# Substitutions in a minibinder against a trafficking protein particle complex subunit

The target was a trafficking protein particle complex subunit from *Pelagomonas calceolata*.

Target sequence: MATTQPGVPAPPRPPPAPPAPVPPAVPARKPSPRACAALAVIGKKNRPLAFRVYDANSDAYLRNLILCSLDVVDECAQAQENSRDEFLGVATTVDGRKLYASRTATGITLCAVLDAAAGVPEAHVRACLADARKAYAKCLANPFFKLDGGEITSPVFATRVDEAVRLRLESAAVVRAPPSQRPTPPPTPPR

Starting binder: MTEKEKQEIKEELAAYESAYDKRSESIDARPAMSEKQIIKNTRALNRAFDKYVRKVEKVKEKAQ

Backbone model:
Amino acid sequence: MATTQPGVPAPPRPPPAPPAPVPPAVPARKPSPRACAALAVIGKKNRPLAFRVYDANSDAYLRNLILCSLDVVDECAQAQENSRDEFLGVATTVDGRKLYASRTATGITLCAVLDAAAGVPEAHVRACLADARKAYAKCLANPFFKLDGGEITSPVFATRVDEAVRLRLESAAVVRAPPSQRPTPPPTPPR
Amino acid sequence: MTEKEKQEIKEELAAYESAYDKRSESIDARPAMSEKQIIKNTRALNRAFDKYVRKVEKVKEKAQ
């Protein structure tokens, strides 16, 4: 890598290189209380710029699912090149999850991984990816944001993406309206 | 990056944001807005985004 992975506190001495990045199927298949498991912004040459992961128990799996799906997203974009519509719809479905994508002519890809059972209308996913693209566009306006600077670390960007997910996707998950009450944990007397 | 370049980027971002809002309003105005008009607004939004990104790339690559 010519560039370090800026914007993330980089450990100075990584452990030995892991084997090929094939995600294990470790995450449980339990229903998630959220409709959207992850959203990613991918730059030119499929360089990852941002991952927002909302299912913390599946972080590595979701990152790898998205990255392994980019070849399929590339194929969808090529097949749709004449439509001039950035939204590609569902690029692939894996393990009960739909991966939605959009791709711009400037080579920016956005992916959102949704639980297929959540019933989120496709128009809402389109709006969410458009909101996330706008959040990225605002990062570009920052004079200190470098095009080769690696992942986006701006808290404002993260907030904007998270709000788009909440307002566009979680609000539209008709089947997955979570209970408003949390289970009562057993009382644990301190001391 | 010069003050002129900062202003040019700000103007292109504003143009992109205006196109974003117009497309969103046309979708929200359904069914009064025709599918043809929504397609037109989507193409305009994508063109404005691409123009904005290309402007930023030109300015920032020159500075590097």

Every structure and binding outcome described here came from computation, not from experiment.

## Lys60His

The binder bearing Lys60His was predicted to stick to the target less well than the running best, at this point the starting design. Lys60, near the end of the binder's second helix, lay against target Leu147 and hydrogen-bonded to the backbone of Leu140, Asn142 and Phe145. Histidine kept only the Leu147 contact. Lysine's long arm can deliver an amino group to several carbonyl oxygens, which a shorter, rigid ring probably could not reach.

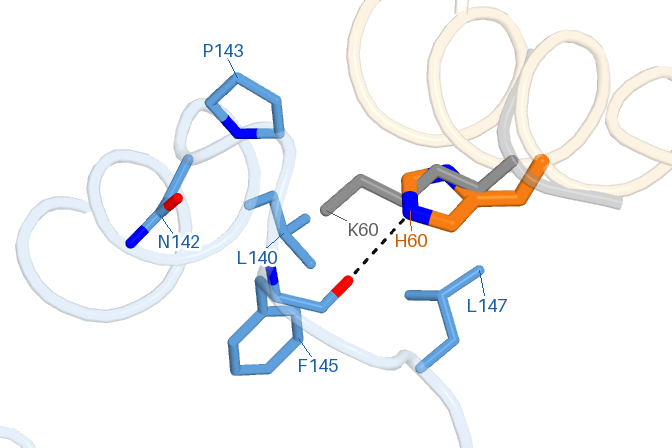
Lys60His near target Leu140, Asn142, Phe145 and Leu147, with the old side chain gray, the new one orange and target residues blue. The close-ups each come from a single predicted structure, whose polar contacts are dashed; the discussion ignores those that don't recur across predictions.

## Phe49Leu

The Phe49Leu mutant was expected to bind far less avidly than the running best. Phe49, midway along the second helix, had rested on target Thr104 and Arg133. With leucine, the binder could not be placed reliably. A smaller, branched side chain presumably could not replace the broad face of the ring.

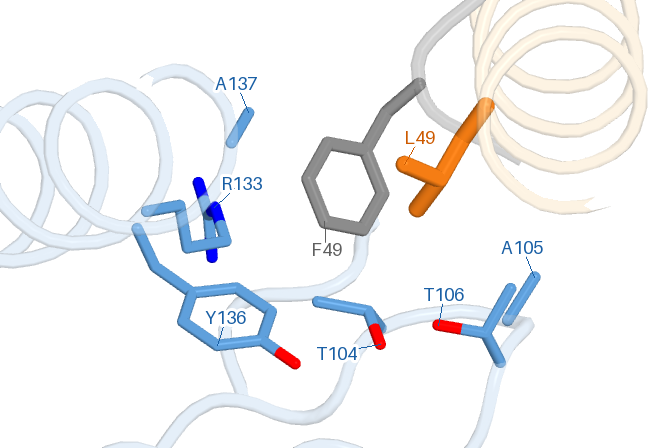
Phe49Leu beside target Thr104, Arg133, Tyr136 and Ala137.

## Asn46Asp

Binding was modelled for Asn46Asp, which helped greatly. In the second helix, Asn46 had hydrogen-bonded to target Glu86, Arg133 and the backbone of Arg84. Aspartate instead formed a salt bridge with Arg133, which plausibly outweighed its closeness to the like-charged Glu86. Elsewhere, binder Tyr20 gained a hydrogen bond to target Arg168 and left Ala130, while binder Arg23 and Arg43 lost contacts with target Arg126 and Arg84, respectively. This mutant became the running best.

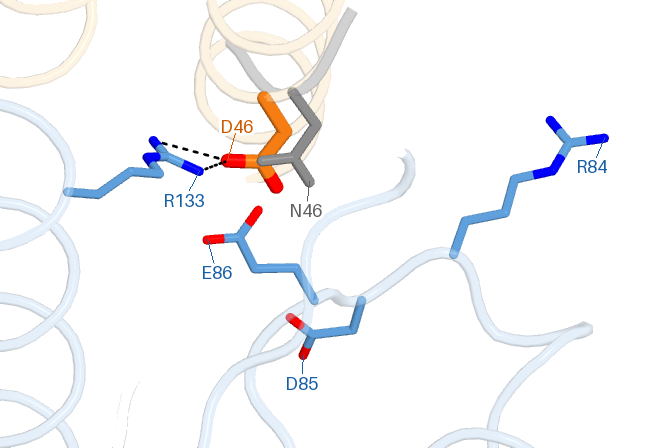
Asn46Asp among target Arg84, Asp85, Glu86 and Arg133.

## Glu17Asp/Phe49Leu/Lys60Ile

The binder bearing Glu17Asp/Phe49Leu/Lys60Ile was predicted to hold the target far more weakly than the running best, and no dependable complex emerged. Glu17, in the first helix, had formed a salt bridge with target Lys138, and aspartate offered less reach. Isoleucine could not supply the hydrogen bonds of Lys60. Phe49Leu had already been damaging alone and might have sufficed, although the three effects were not separated.

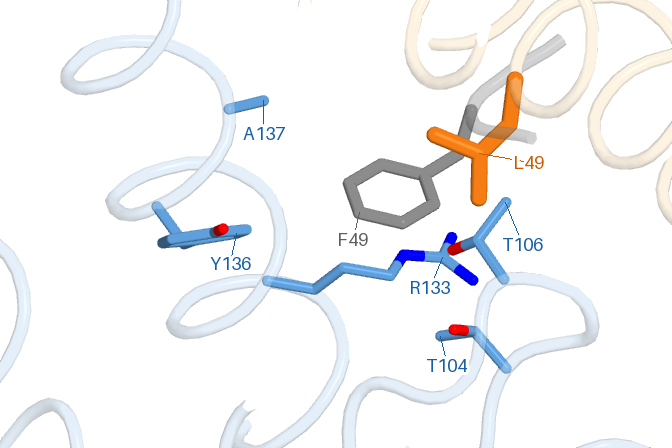
Phe49Leu near target Thr104, Arg133 and Ala137, with the mutant laid onto the earlier pose.

## Asp46Glu

The Asp46Glu mutant was expected to bind much less avidly than the running best. The binder adopted a different pose, in which Glu46 only grazed target Ala105 and the salt bridge to Arg133 was gone. Because the charge was unchanged, the extra methylene group was the likely difficulty: the space by target Glu86 and Arg133 seemed to suit a short side chain.

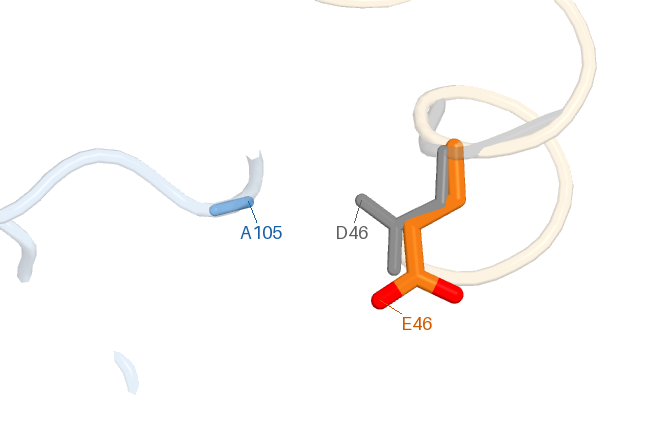
Asp46Glu near target Ala105, with the old binder laid onto the new pose.

## Tyr20Lys

Binding was computed for Tyr20Lys, which hurt it severely. Tyr20, in the first helix, had leaned on target Lys134 and hydrogen-bonded to Asp131 and Arg168. The mutant had no well-defined position on the target. Removing the ring and placing a positive charge near Lys134 could both have contributed.

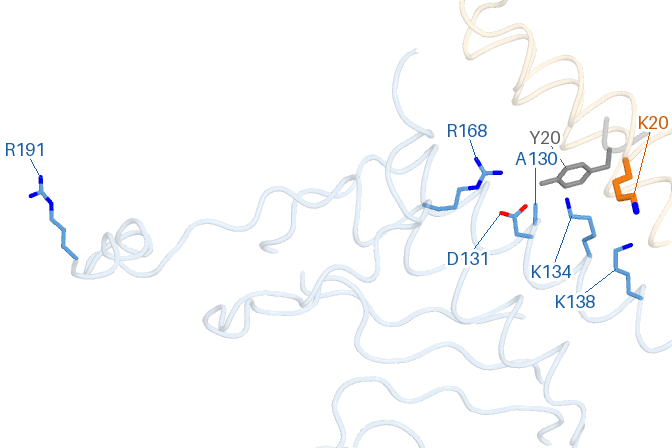
Tyr20Lys near target Asp131, Lys134 and Arg168.

## Arg54Asp

The binder bearing Arg54Asp was predicted to stick far less well than the running best, with no reliable binding geometry. Arg54, in the second helix, had lain against target Thr106. Aspartate lacked its long aliphatic stem and put a negative charge near binder Asp50 and Glu57, which might have disturbed the helix. The lone target contact did not explain so large a loss.

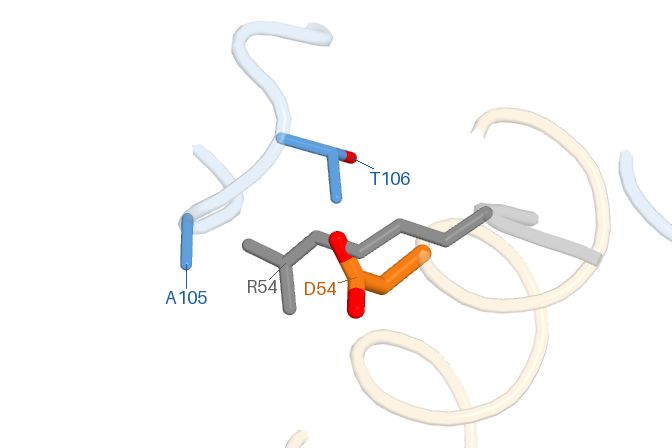
Arg54Asp beside target Ala105 and Thr106.

## Ile39Glu

The Ile39Glu mutant was expected to bind about as well as the running best. Neither side chain, early in the second helix, made steady contact with the target, which probably explained the tolerance. Binder Tyr20 lost its hydrogen bond to target Arg168 at no evident cost. The substitution was not carried forward.

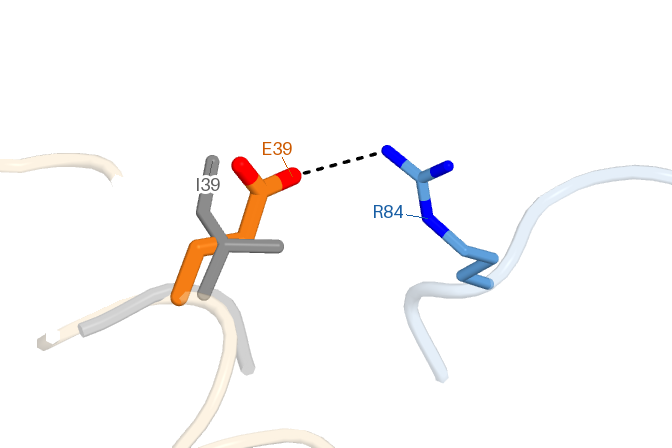
Ile39Glu in the vicinity of target Arg84.

## Tyr52Pro

Binding was modelled for Tyr52Pro, which impaired it greatly. Tyr52 had covered target Ala137 and Leu140 and hydrogen-bonded to the backbone of Ala137 and Ala141. The mutant could not be positioned with any certainty. Proline removed both ring and hydroxyl and, lacking a backbone amide hydrogen, probably also distorted the second helix.

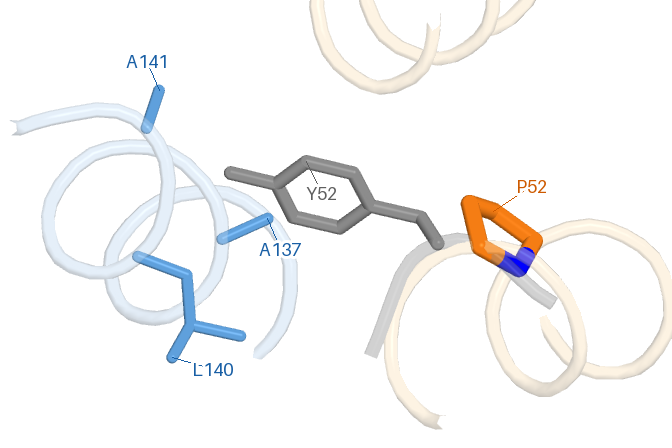
Tyr52Pro facing target Ala137, Leu140 and Ala141.

## Tyr20Phe

The binder bearing Tyr20Phe was predicted to stick better than the running best. Phenylalanine gave up the hydrogen bonds to target Asp131 and Arg168, but stayed against Lys134 and added contact with Ala130. Taken with Tyr20Lys, this suggested that the ring was the useful part. Exposed hydrogen bonds often gain little over those made with water. This mutant became the running best, with Asp46 retained.

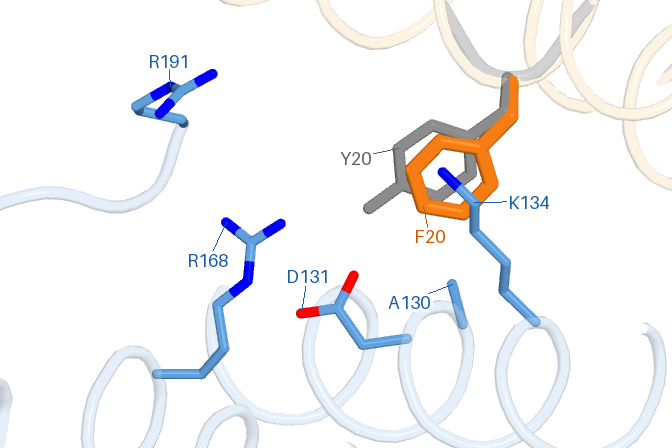
Tyr20Phe near target Ala130, Asp131, Lys134 and Arg168.

## Tyr52Phe

The Tyr52Phe mutant was expected to bind less avidly than the running best. Its ring still touched target Ala137 and Leu140, and also met Ala141, but the hydrogen bonds to the target backbone vanished. Unlike the hydroxyl at position 20, this one appeared to matter, perhaps because its partners were held rigidly in a helix.

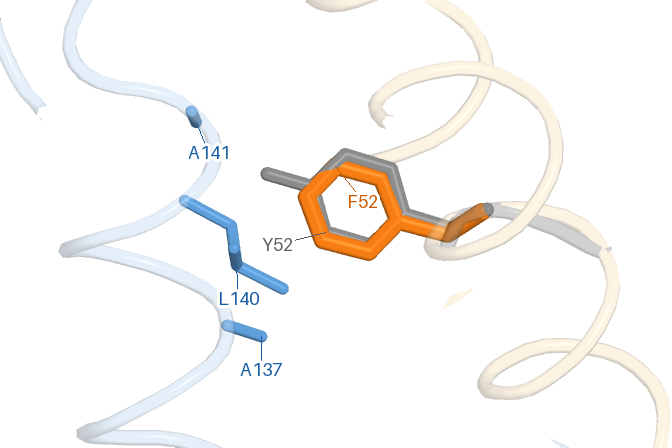
Tyr52Phe against target Ala137, Leu140 and Ala141.

## Val56Ala

Binding was computed for Val56Ala, which weakened it sharply and left no trustworthy model of the complex. Val56, one helical turn beyond Tyr52, had pressed against target Leu140. Trimming it to a methyl group probably opened a gap in the nonpolar cover that these two binder residues provided.

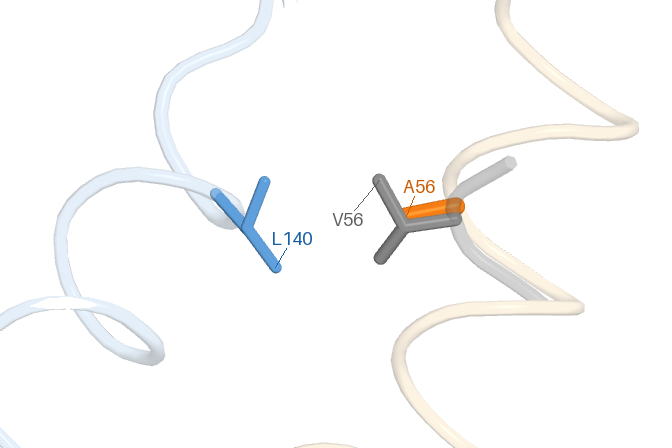
Val56Ala opposite target Leu140.

## Phe49Tyr/Val59Leu/Lys60Glu

The binder bearing Phe49Tyr/Val59Leu/Lys60Glu was predicted to stick far less well than the running best, and its placement was unresolved. Tyrosine added a hydroxyl where Phe49 had fitted against target Thr104, Arg133 and Ala137. Glutamate offered an acceptor to the backbone carbonyls that Lys60 had served as a donor. Val59 had made no steady target contact, so the other two substitutions were likelier causes, though none was isolated.

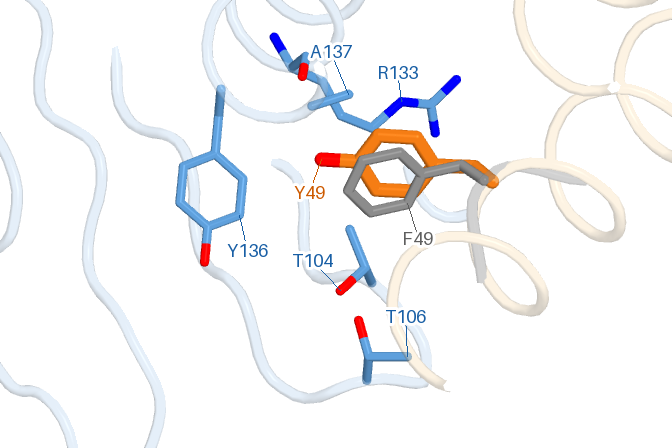
Phe49Tyr near target Thr104, Arg133 and Ala137, with the mutant laid onto the earlier pose.

## Tyr16Leu/Asp21Glu/Asp46Asn

The Tyr16Leu/Asp21Glu/Asp46Asn mutant was expected to bind more avidly than the running best. In the first helix, Tyr16 had rested on target Lys134 and Ala137, whereas leucine made no lasting contact. Asp21 had only brushed Lys134, but the longer glutamate formed a salt bridge with Lys138. Restoring Asn46 kept the contact with target Glu86, gave up the Arg133 salt bridge and removed a negative charge from beside Asp85 and Glu86.

The pose shifted as well. Binder Lys10 and Leu13 met target Pro143 in place of Met1, Leu13 also reached Ala141, and Phe20 left Ala130. No single substitution could be credited, but Asp46 was evidently dispensable in this setting. All three were carried forward in the new running best.

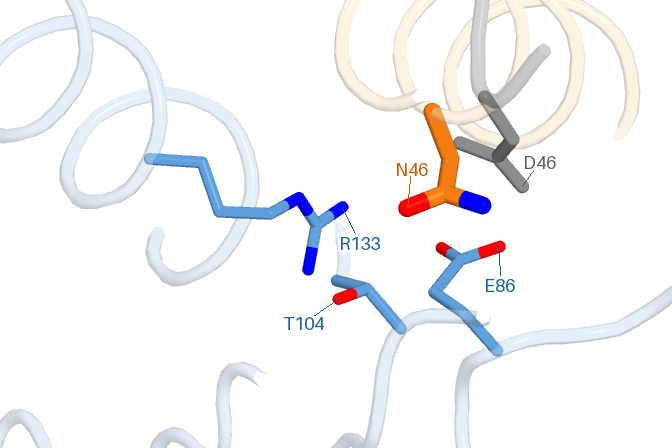
Asp46Asn near target Glu86, Thr104 and Arg133.

## Tyr52Phe in the shifted pose

Binding was modelled for Tyr52Phe in this background, where it hurt greatly. The ring again touched target Ala137, Leu140 and Ala141 without the backbone hydrogen bonds. In addition, binder Phe49 lost contact with target Ile108, and binder Asp50 lost its hold on Ala105, including a backbone hydrogen bond. The hydroxyl thus seemed to help seat the second helix as a whole.

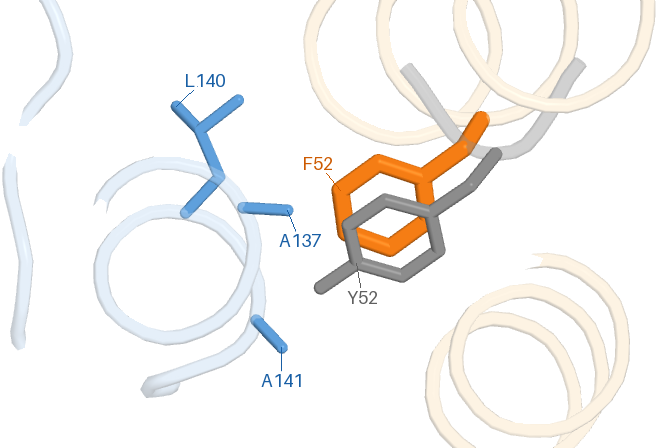
Tyr52Phe beside target Ala137, Leu140 and Ala141.

## The resulting design

The overall best carried Tyr16Leu/Tyr20Phe/Asp21Glu, with position 46 back at asparagine. Its interface was modelled with confidence, and it was predicted to bind far better than the starting design.

Final binder: MTEKEKQEIKEELAALESAFEKRSESIDARPAMSEKQIIKNTRALNRAFDKYVRKVEKVKEKAQ

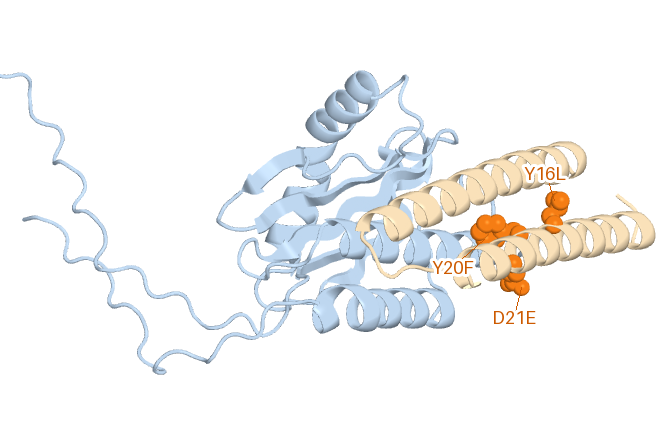
The final complex, with the target pale blue, the binder pale orange and side chains that differ from the start as orange spheres.

## What the target wants from a binder

The predictions favored a second helix anchored by phenylalanine at 49, against target Thr104, Ile108, Arg133, Tyr136 and Ala137, and by tyrosine at 52, with its hydroxyl on the target backbone. They also favored valine's bulk at 56 over target Leu140, lysine's long donor arm at 60, and arginine over aspartate at 54. Position 46 suited a short polar residue, aspartate or asparagine according to context. On the first helix, the preferred arrangement was a plain aromatic ring at 20 against target Lys134, with glutamates at 17 and 21 paired with Lys138, although neither glutamate was tested alone.

The models disfavored shrinking the nonpolar anchors, removing the Tyr52 hydroxyl, replacing Lys60, and introducing lysine at 20, glutamate at 46 or proline at 52.